User: The target is a PadR-family DNA-binding transcriptional regulator from Actinomycetes. Its site is mostly helical, with adjoining loops and strands, and presents several tyrosines and arginines.

Target sequence: MSVRMGVLALLVAGPGYGYQLRGEFEHRTGGSWPLNIGQVYTTLDRLERDGLVARGDADDDGHVVYTATDAGHEEVARWFSEPVPPKRGRDELAIKFALAVTVPGVDVPRLVQVQRAAAVRNLQDLTRLKRSSDPADDLAWSLVLESMLFQAEADVRWLDHVESSVARYRPSPTPDSTAAAESSDATVRSAR

Starting minibinder: SISYLTEDEFEDFLAGQMEAFLRRHGIEDPDDQTMIEAARMLGKVWEVYEAEQAELARRAARQ

In silico complex, binder last:
């Protein structure tokens, strides 16, 4: 849904050729989603075969300019009328911490500190970038940057929650603790 | 085979094939028309992928 619709939406906004479209996309997203130039051209070929764009003749500079067809305009209008589906799939950060609490010998509080420091550094870098941006000058970039800021803030908050949850719900060393009984030294000693 | 790739994974695969094609032919600074021609040749691979996905969808609808 990503590269195909991004290239098509740029062509709905105005005609362009492949290198120009790659540069425009990277500019509007602040380089946060770098496009492979091969993807742009294979995407243009696909869009043309699907009837969503039309390939023109080479211009005076030797560039082949594409334009969106009526079907292309309709496809972009449909895309903007629908919500983006929720992301499905693995979140490496969440999976790493889920596994960390199950693997013996992992120092989870230290892992939280290390990860949190990285998230705070990312947040600081993004905050510095935001100070040099002005929504009145470039709203598209400001929205992308702010999305990254909100995610970085959410990561810090989630890590604080992980630390609290581990402190609260780790099995205490009681005789009835199932997790302690399964991994306790008493079980190992009695087996010997 | 390519039928097990998601659309995003297949796009990444084709981007890699484009890069390999340019390297094999010694093309270091491709112009616009060179890229268009290469993409058209690779478009045949995309057609195969799409046909496989359509067939999988038809089989699922009949089940």
């Amino acid at each position: 849904m990503s590269v195909r619709m991004g290239v098509l939406a740029l062509l709905v906004a105005g005609p362009g050729y492949g290198y120009q479209l790659r540069g425009e996309f990277e500019h509007r997203t602040g380089g946060s989603w770098p496009l492979n130039i091969g993807q742009v051209y294979t995407t243009l070929d696909r869009l043309e075969r699907d009837g969503l764009v039309a390939r023109g003749d080479a211009d005076d500079d030797g560039h082949v300019v594409y334009t969106a067809t009526d079907a292309g305009h309709e496809e972009v209008a449909r895309w903007f009328s629908e919500p983006v589906p929720p992301k499905r799939g693995r979140d490496e950060l969440a999976i790493k911490f889920a596994l960390a609490v199950t693997v013996p010998g992992v120092d989870v509080p230290r892992l939280v500190q290390v990860q949190r420091a990285a998230a705070v550094r990312n947040l600081q870098d993004l905050t510095r970038l935001k100070r040099s941006s002005d929504p009145a000058d470039d709203l598209a970039w400001s929205l992308v940057l702010e999305s990254m800021l909100f995610q970085a803030e959410a990561d810090v908050r989630w890590l604080d929650h992980v630390e609290s949850s581990v402190a609260r719900y780790r099995p205490s060393p009681t005789p009835d603790s199932t997790a302690a009984a399964e991994s306790s030294d008493a079980t190992v000693r009695s087996a010997r | 085979s390519i039928s097990y790739l998601t659309e995003d994974e297949f796009e990444d695969f084709l981007a890699g094939q484009m890069e390999a094609f340019l390297r094999r032919h010694g093309i270091e600074d491709p112009d616009d028309q060179t890229m268009i021609e290469a993409a058209r040749m690779l478009g045949k691979v995309w057609e195969v992928y799409e046909a496989e996905q359509a067939e999988l969808a038809r089989r699922a609808a009949r089940q």

How are the variants judged?

Reply: Each step is compared with the parent, the best design so far, and only an improvement is carried forward. All structures and changes in binding come from computation, not measurement.

User: Binder Asp32, in helix 2, rests against target Tyr17, Tyr41 and His63 and hydrogen-bonds to Tyr41 and the Val64 backbone. True or false: D32Y binds less tightly than the parent.

Reply: True, it is predicted to bind less tightly. The tyrosine cannot be placed reliably, so its contacts are unknown. A bulky ring probably cannot reproduce the short carboxylate's hydrogen bonds.

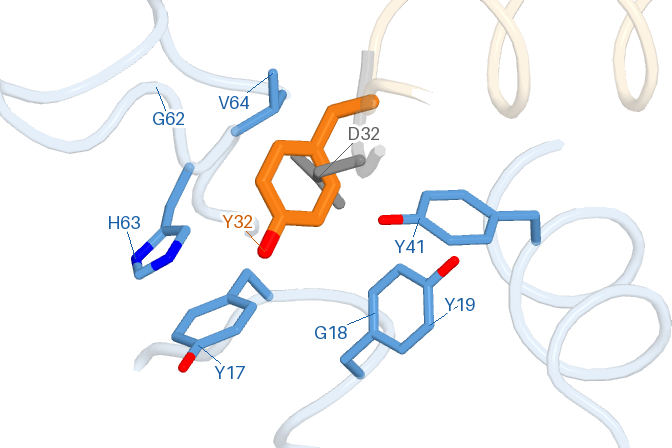
D32Y, with the old side chain gray, the new one orange, and target residues including Tyr17, Tyr41 and Val64 blue. These views use one predicted model apiece and draw its polar contacts as dashes; a bond that most other predictions lack is treated as absent in the text.

User: Binder Arg40, in helix 2, lies near the like charge of target Arg55. Would R40H be a step backward?

Reply: No, the prediction is more like standing still. Histidine hydrogen-bonds to target Asp45, but neither that bond nor any relief from repulsion seems to matter much.

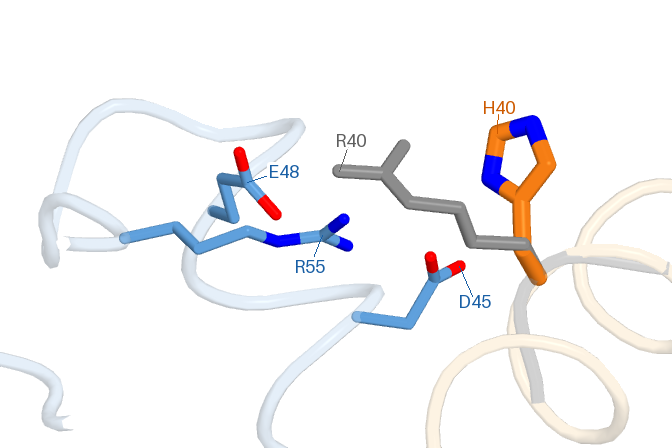
R40H beside target Asp45, Glu48 and Arg55.

User: Binder Lys44, in helix 2, has no lasting contact with the target. What happens to binding with K44P?

Reply: It likely goes up, and K44P enters the parent. Proline makes no lasting contact either, while binder Glu11 trades its salt bridge with target Arg46 for contact with Val3. Proline usually disturbs helices, and these contacts do not clearly explain the gain.

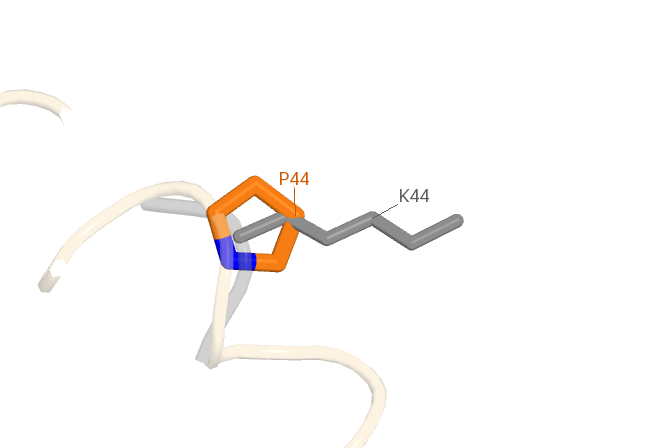
K44P, with no target residue near enough to draw.

User: Binder Glu11, in helix 1, now touches target Val3 and hydrogen-bonds to its backbone. Good or bad for binding: E11Q?

Reply: Neither, as modelled. Glutamine lies against target Gln39 instead, which suggests that the negative charge is dispensable here.

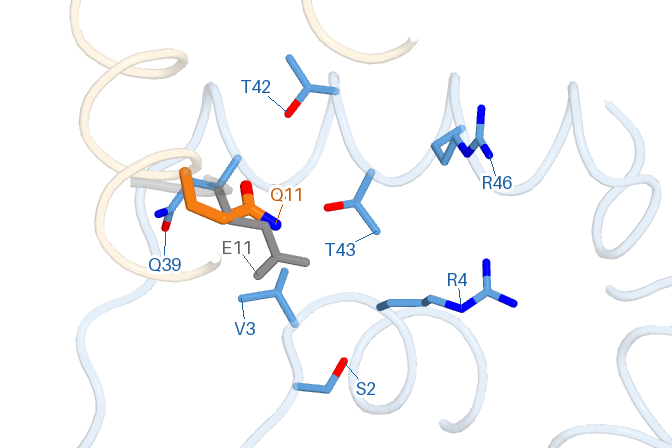
E11Q among target Val3, Gln39 and Arg46.

User: Binder Ala15 contacts target Asn36 and Gln39, binder Gly43 grazes target Asp45 and Arg49, and binder Trp46 leans on target Arg46. Would A15Y/G43H/W46H bind less well than the parent?

Reply: Yes, less well, by prediction. On the target, the tyrosine meets Asn36 and Gly38, the new His43 hydrogen-bonds to Asp45 and touches Arg49, and the new His46 hydrogen-bonds to Arg46. Binder Glu47 loses its salt bridge to target Arg49. Enlarging two small residues may shift the helices, though no single substitution can be blamed.

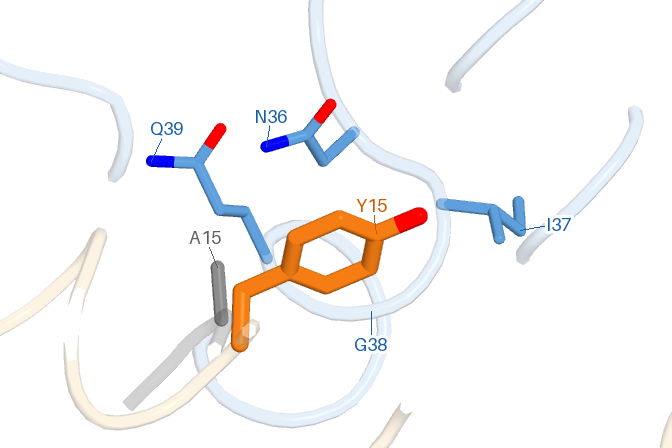
A15Y next to target Asn36, Gly38 and Gln39.

User: Binder Asp8, in helix 1, touches target Met1 and hydrogen-bonds to its backbone. True or false: D8T binds less tightly than the parent.

Reply: False; computed binding is roughly equal. Threonine only brushes target Met1, so the bond to that chain end probably contributes little.

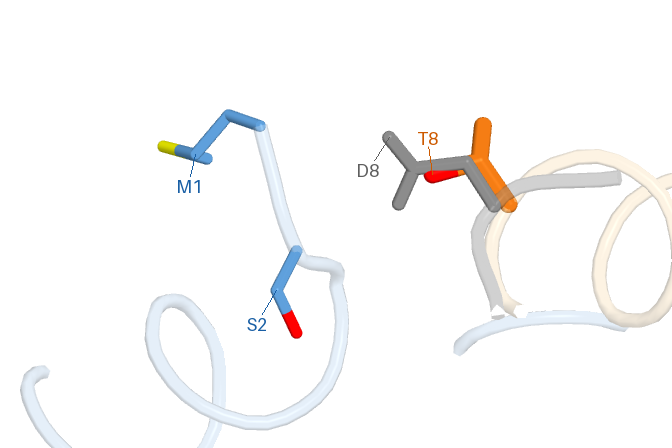
D8T near target Met1 and Ser2.

User: Binder Ile36, in helix 2, sits against target Tyr41 and Val64. Would I36V set the binder back?

Reply: No, it is expected to hold its ground. Valine reaches both residues, so isoleucine's extra carbon appears unnecessary on this hydrophobic patch. The parent keeps isoleucine.

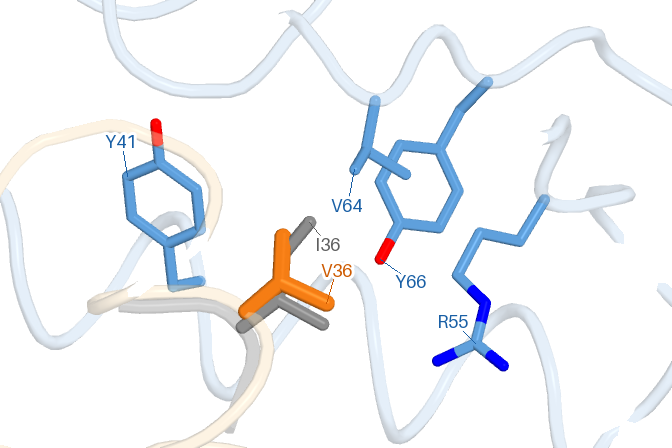
I36V facing target Tyr41 and Val64.

User: Binder Met18, in helix 1, covers target Gly38. What happens to binding with M18R?

Reply: It likely goes down. Arginine still covers Gly38 and hydrogen-bonds to target Asn36, but binder Ala15 loses contact with that asparagine. Glycine leaves the target's backbone exposed, and a nonpolar side chain may lie there more comfortably than a charge that must shed water.

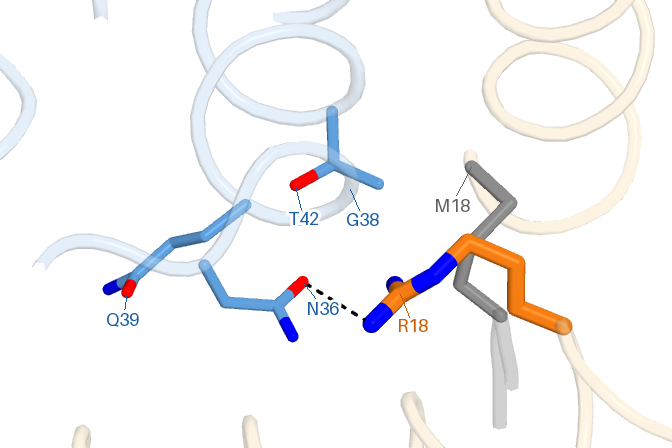
M18R alongside target Asn36 and Gly38.

User: Binder Asp31, in the loop, skims target Tyr19. Binder Asp32 hydrogen-bonds to target Tyr41 and Val64, and binder Arg40 remains near target Arg55. Good or bad for binding: D31P/D32E/R40L?

Reply: Bad, according to the prediction. Proline has no stable contact, and leucine scarcely reaches target Asp45 and Arg55. Glutamate keeps aspartate's hydrogen bonds and adds one to target His63, yet binder Gln33 loses its bond to the target's Gly62 backbone. The longer acid or a stiffer loop could be responsible, but the three effects cannot be separated.

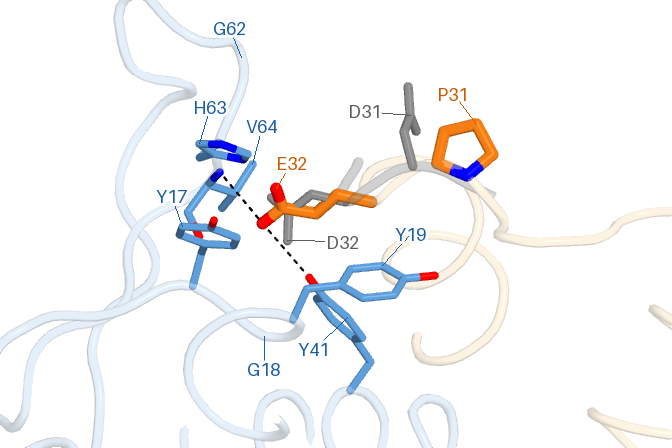
D31P/D32E near target Tyr19, Tyr41, His63 and Val64.

User: Binder Leu14, in helix 1, only just reaches target Thr42. Would L14F bind less well than the parent?

Reply: Yes, predicted binding is far weaker. Phenylalanine presses against Thr42, while binder Glu11 loses target Val3 and binder Glu47 loses its bridge to target Arg49. The rigid ring may act as a wedge, gaining a local contact at the expense of the wider fit.

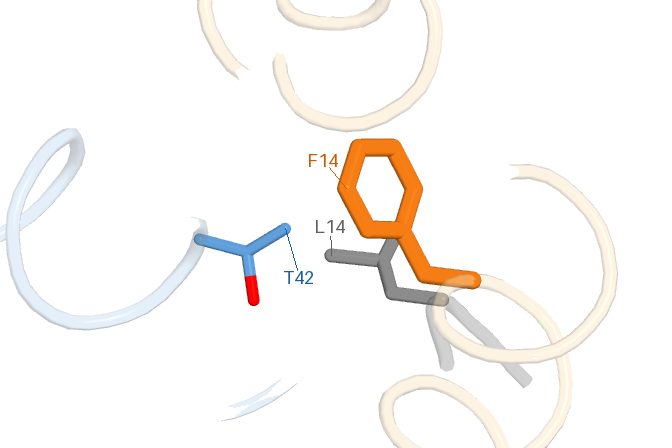
L14F beside target Thr42.

User: Binder Ala39, in helix 2, nestles against target Tyr41 and Thr42. True or false: A39V binds less tightly than the parent.

Reply: True, as modelled. Valine keeps both contacts and reaches target Asp45, but binder Asp32 loses target Tyr17 and binder Ala15 loses target Asn36. A branched side chain is probably too large for a spot that suits a methyl group.

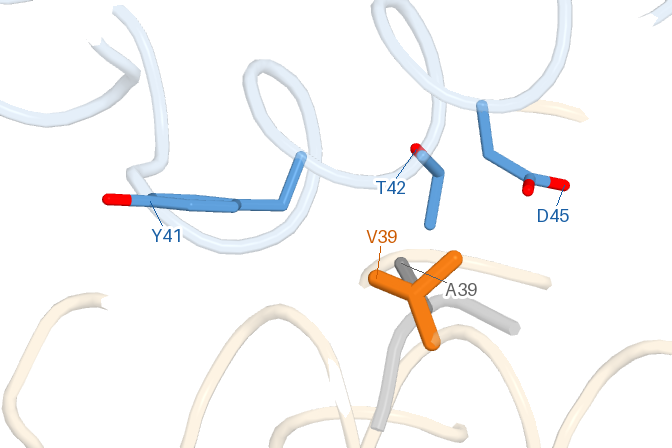
A39V against target Tyr41, Thr42 and Asp45.

User: In helix 1, binder Asp8 and Asp12 hydrogen-bond to target Met1 and Gln39 respectively, and binder Ala15 touches target Asn36 and Gln39. Would D8Q/D12H/A15Y be a step backward?

Reply: Yes, computed binding worsens. Neither glutamine nor histidine holds a target contact, and tyrosine again meets target Asn36 and Gly38. The lost hydrogen bonds or the added bulk could explain it. Both variants containing A15Y fare worse, but neither isolates it.

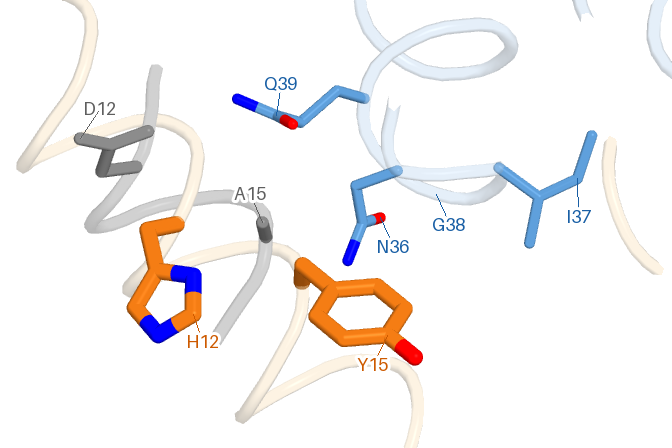
D12H/A15Y by target Asn36, Gly38 and Gln39.

User: Binder Glu11 still touches target Val3 and bonds to its backbone. What happens to binding with E11A?

Reply: It likely goes up, so E11A joins K44P in the parent. Alanine tucks against target Gln39, and binder Ala15 gains contact with target Gly38. Glutamine also removes the charge, without benefit, so alanine's small size or its preference for helices is the likelier cause.

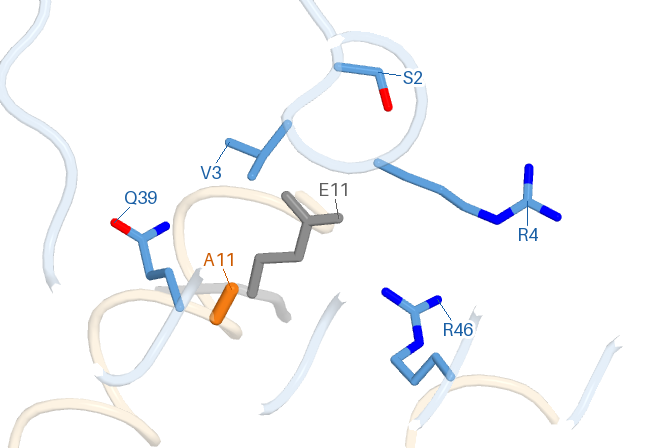
E11A among target Val3, Gln39 and Arg46.

User: Binder Ser1 has no persistent target contact, binder Asp32 hydrogen-bonds to target Tyr41 and Val64, and binder Met35 fits among target Tyr19, Ile37 and Tyr41. Good or bad for binding: S1D/D32I/M35W?

Reply: Very bad, by prediction. The new Asp1 stays unengaged. Isoleucine touches target Tyr19, Tyr41, His63 and Val64 but makes neither hydrogen bond. Tryptophan keeps methionine's partners, adds target Gly38 and hydrogen-bonds to target Tyr19, which loses its bond to the backbone of binder Pro30. Lost polar anchoring and crowding are both plausible, and their shares are unknown.

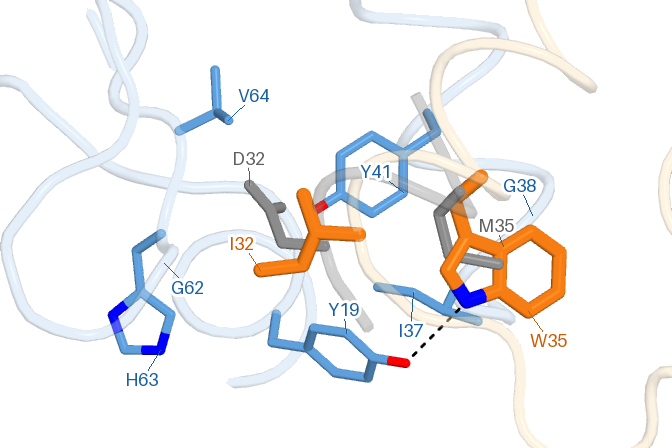
D32I/M35W amid target Tyr19, Ile37, Tyr41 and Val64.

User: Binder Asp12 now only grazes target Asn36 and Gln39, binder Ile36 contacts target Tyr41 and Val64, and binder Glu50 forms salt bridges with target Arg46 and Arg49. Would D12E/I36A/E50D bind less well than the parent?

Reply: No, it is predicted to bind better, and all three are kept. Glutamate settles against target Gln39. Alanine retains isoleucine's partners while its backbone hydrogen-bonds to target Arg55, and aspartate keeps only the bridge to target Arg46. Binder Glu7 also gains a salt bridge with target Arg4. Longer reach at position 12 and a closer approach at 36 may help, but the credit belongs to the set.

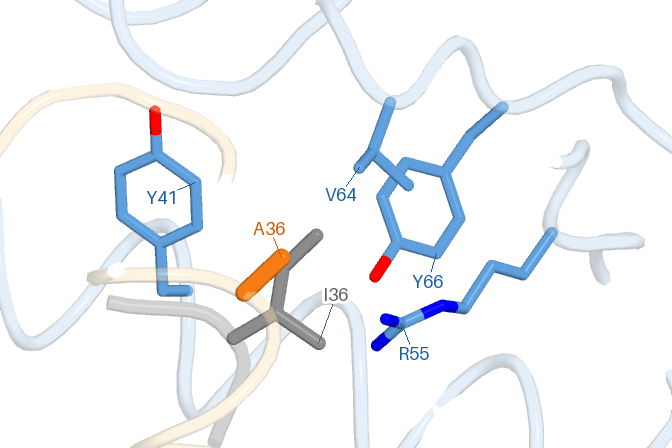
I36A with target Tyr41, Arg55 and Val64.

User: Which design ranks highest overall?

Reply: The one carrying E11A/D12E/I36A/K44P/E50D. It is predicted to bind far better than the start, and its interface is modelled with confidence.

Its sequence: SISYLTEDEFAEFLAGQMEAFLRRHGIEDPDDQTMAEAARMLGPVWEVYDAEQAELARRAARQ

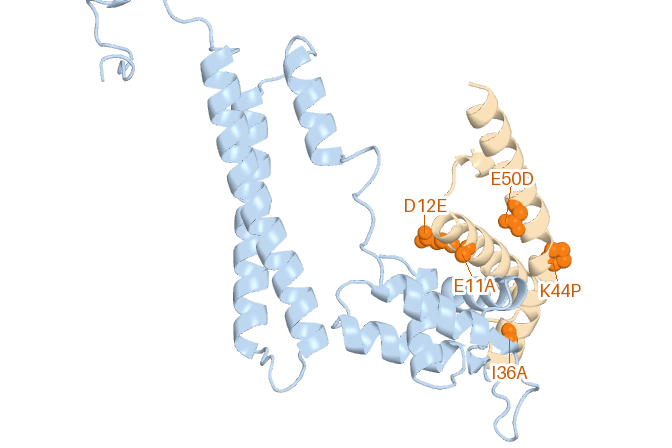
The whole final complex, with the target pale blue, the binder pale orange and side chains that differ from the start as orange spheres.

User: What does this target want from a binder?

Reply: The predictions favor a close fit around target Tyr41. On the binder, that means the short, hydrogen-bonding Asp32, the flexible, nonpolar Met35, and small side chains at 36 and 39. Along target Gly38, Gln39 and Thr42, they favor binder alanines at 11 and 15, with Leu14 and Met18 supplying moderate nonpolar bulk and Glu12 reaching the glutamine.

Around that core, the best design pairs acids with target arginines: binder Glu7 with Arg4 and Arg46, Glu37 with Arg55, Glu47 with Arg49, and Asp50 with Arg46. Binder Trp46 lies against target Arg46 and Arg49, and binder Pro44 is favored for reasons that remain unclear.

The predictions argue against tyrosine at binder position 32, phenylalanine at 14, arginine at 18 and valine at 39. Larger residues at 15, 35 and 43 are suspect too, though they appear only in combinations. Extra bulk often adds a local contact here while weakening predicted binding overall.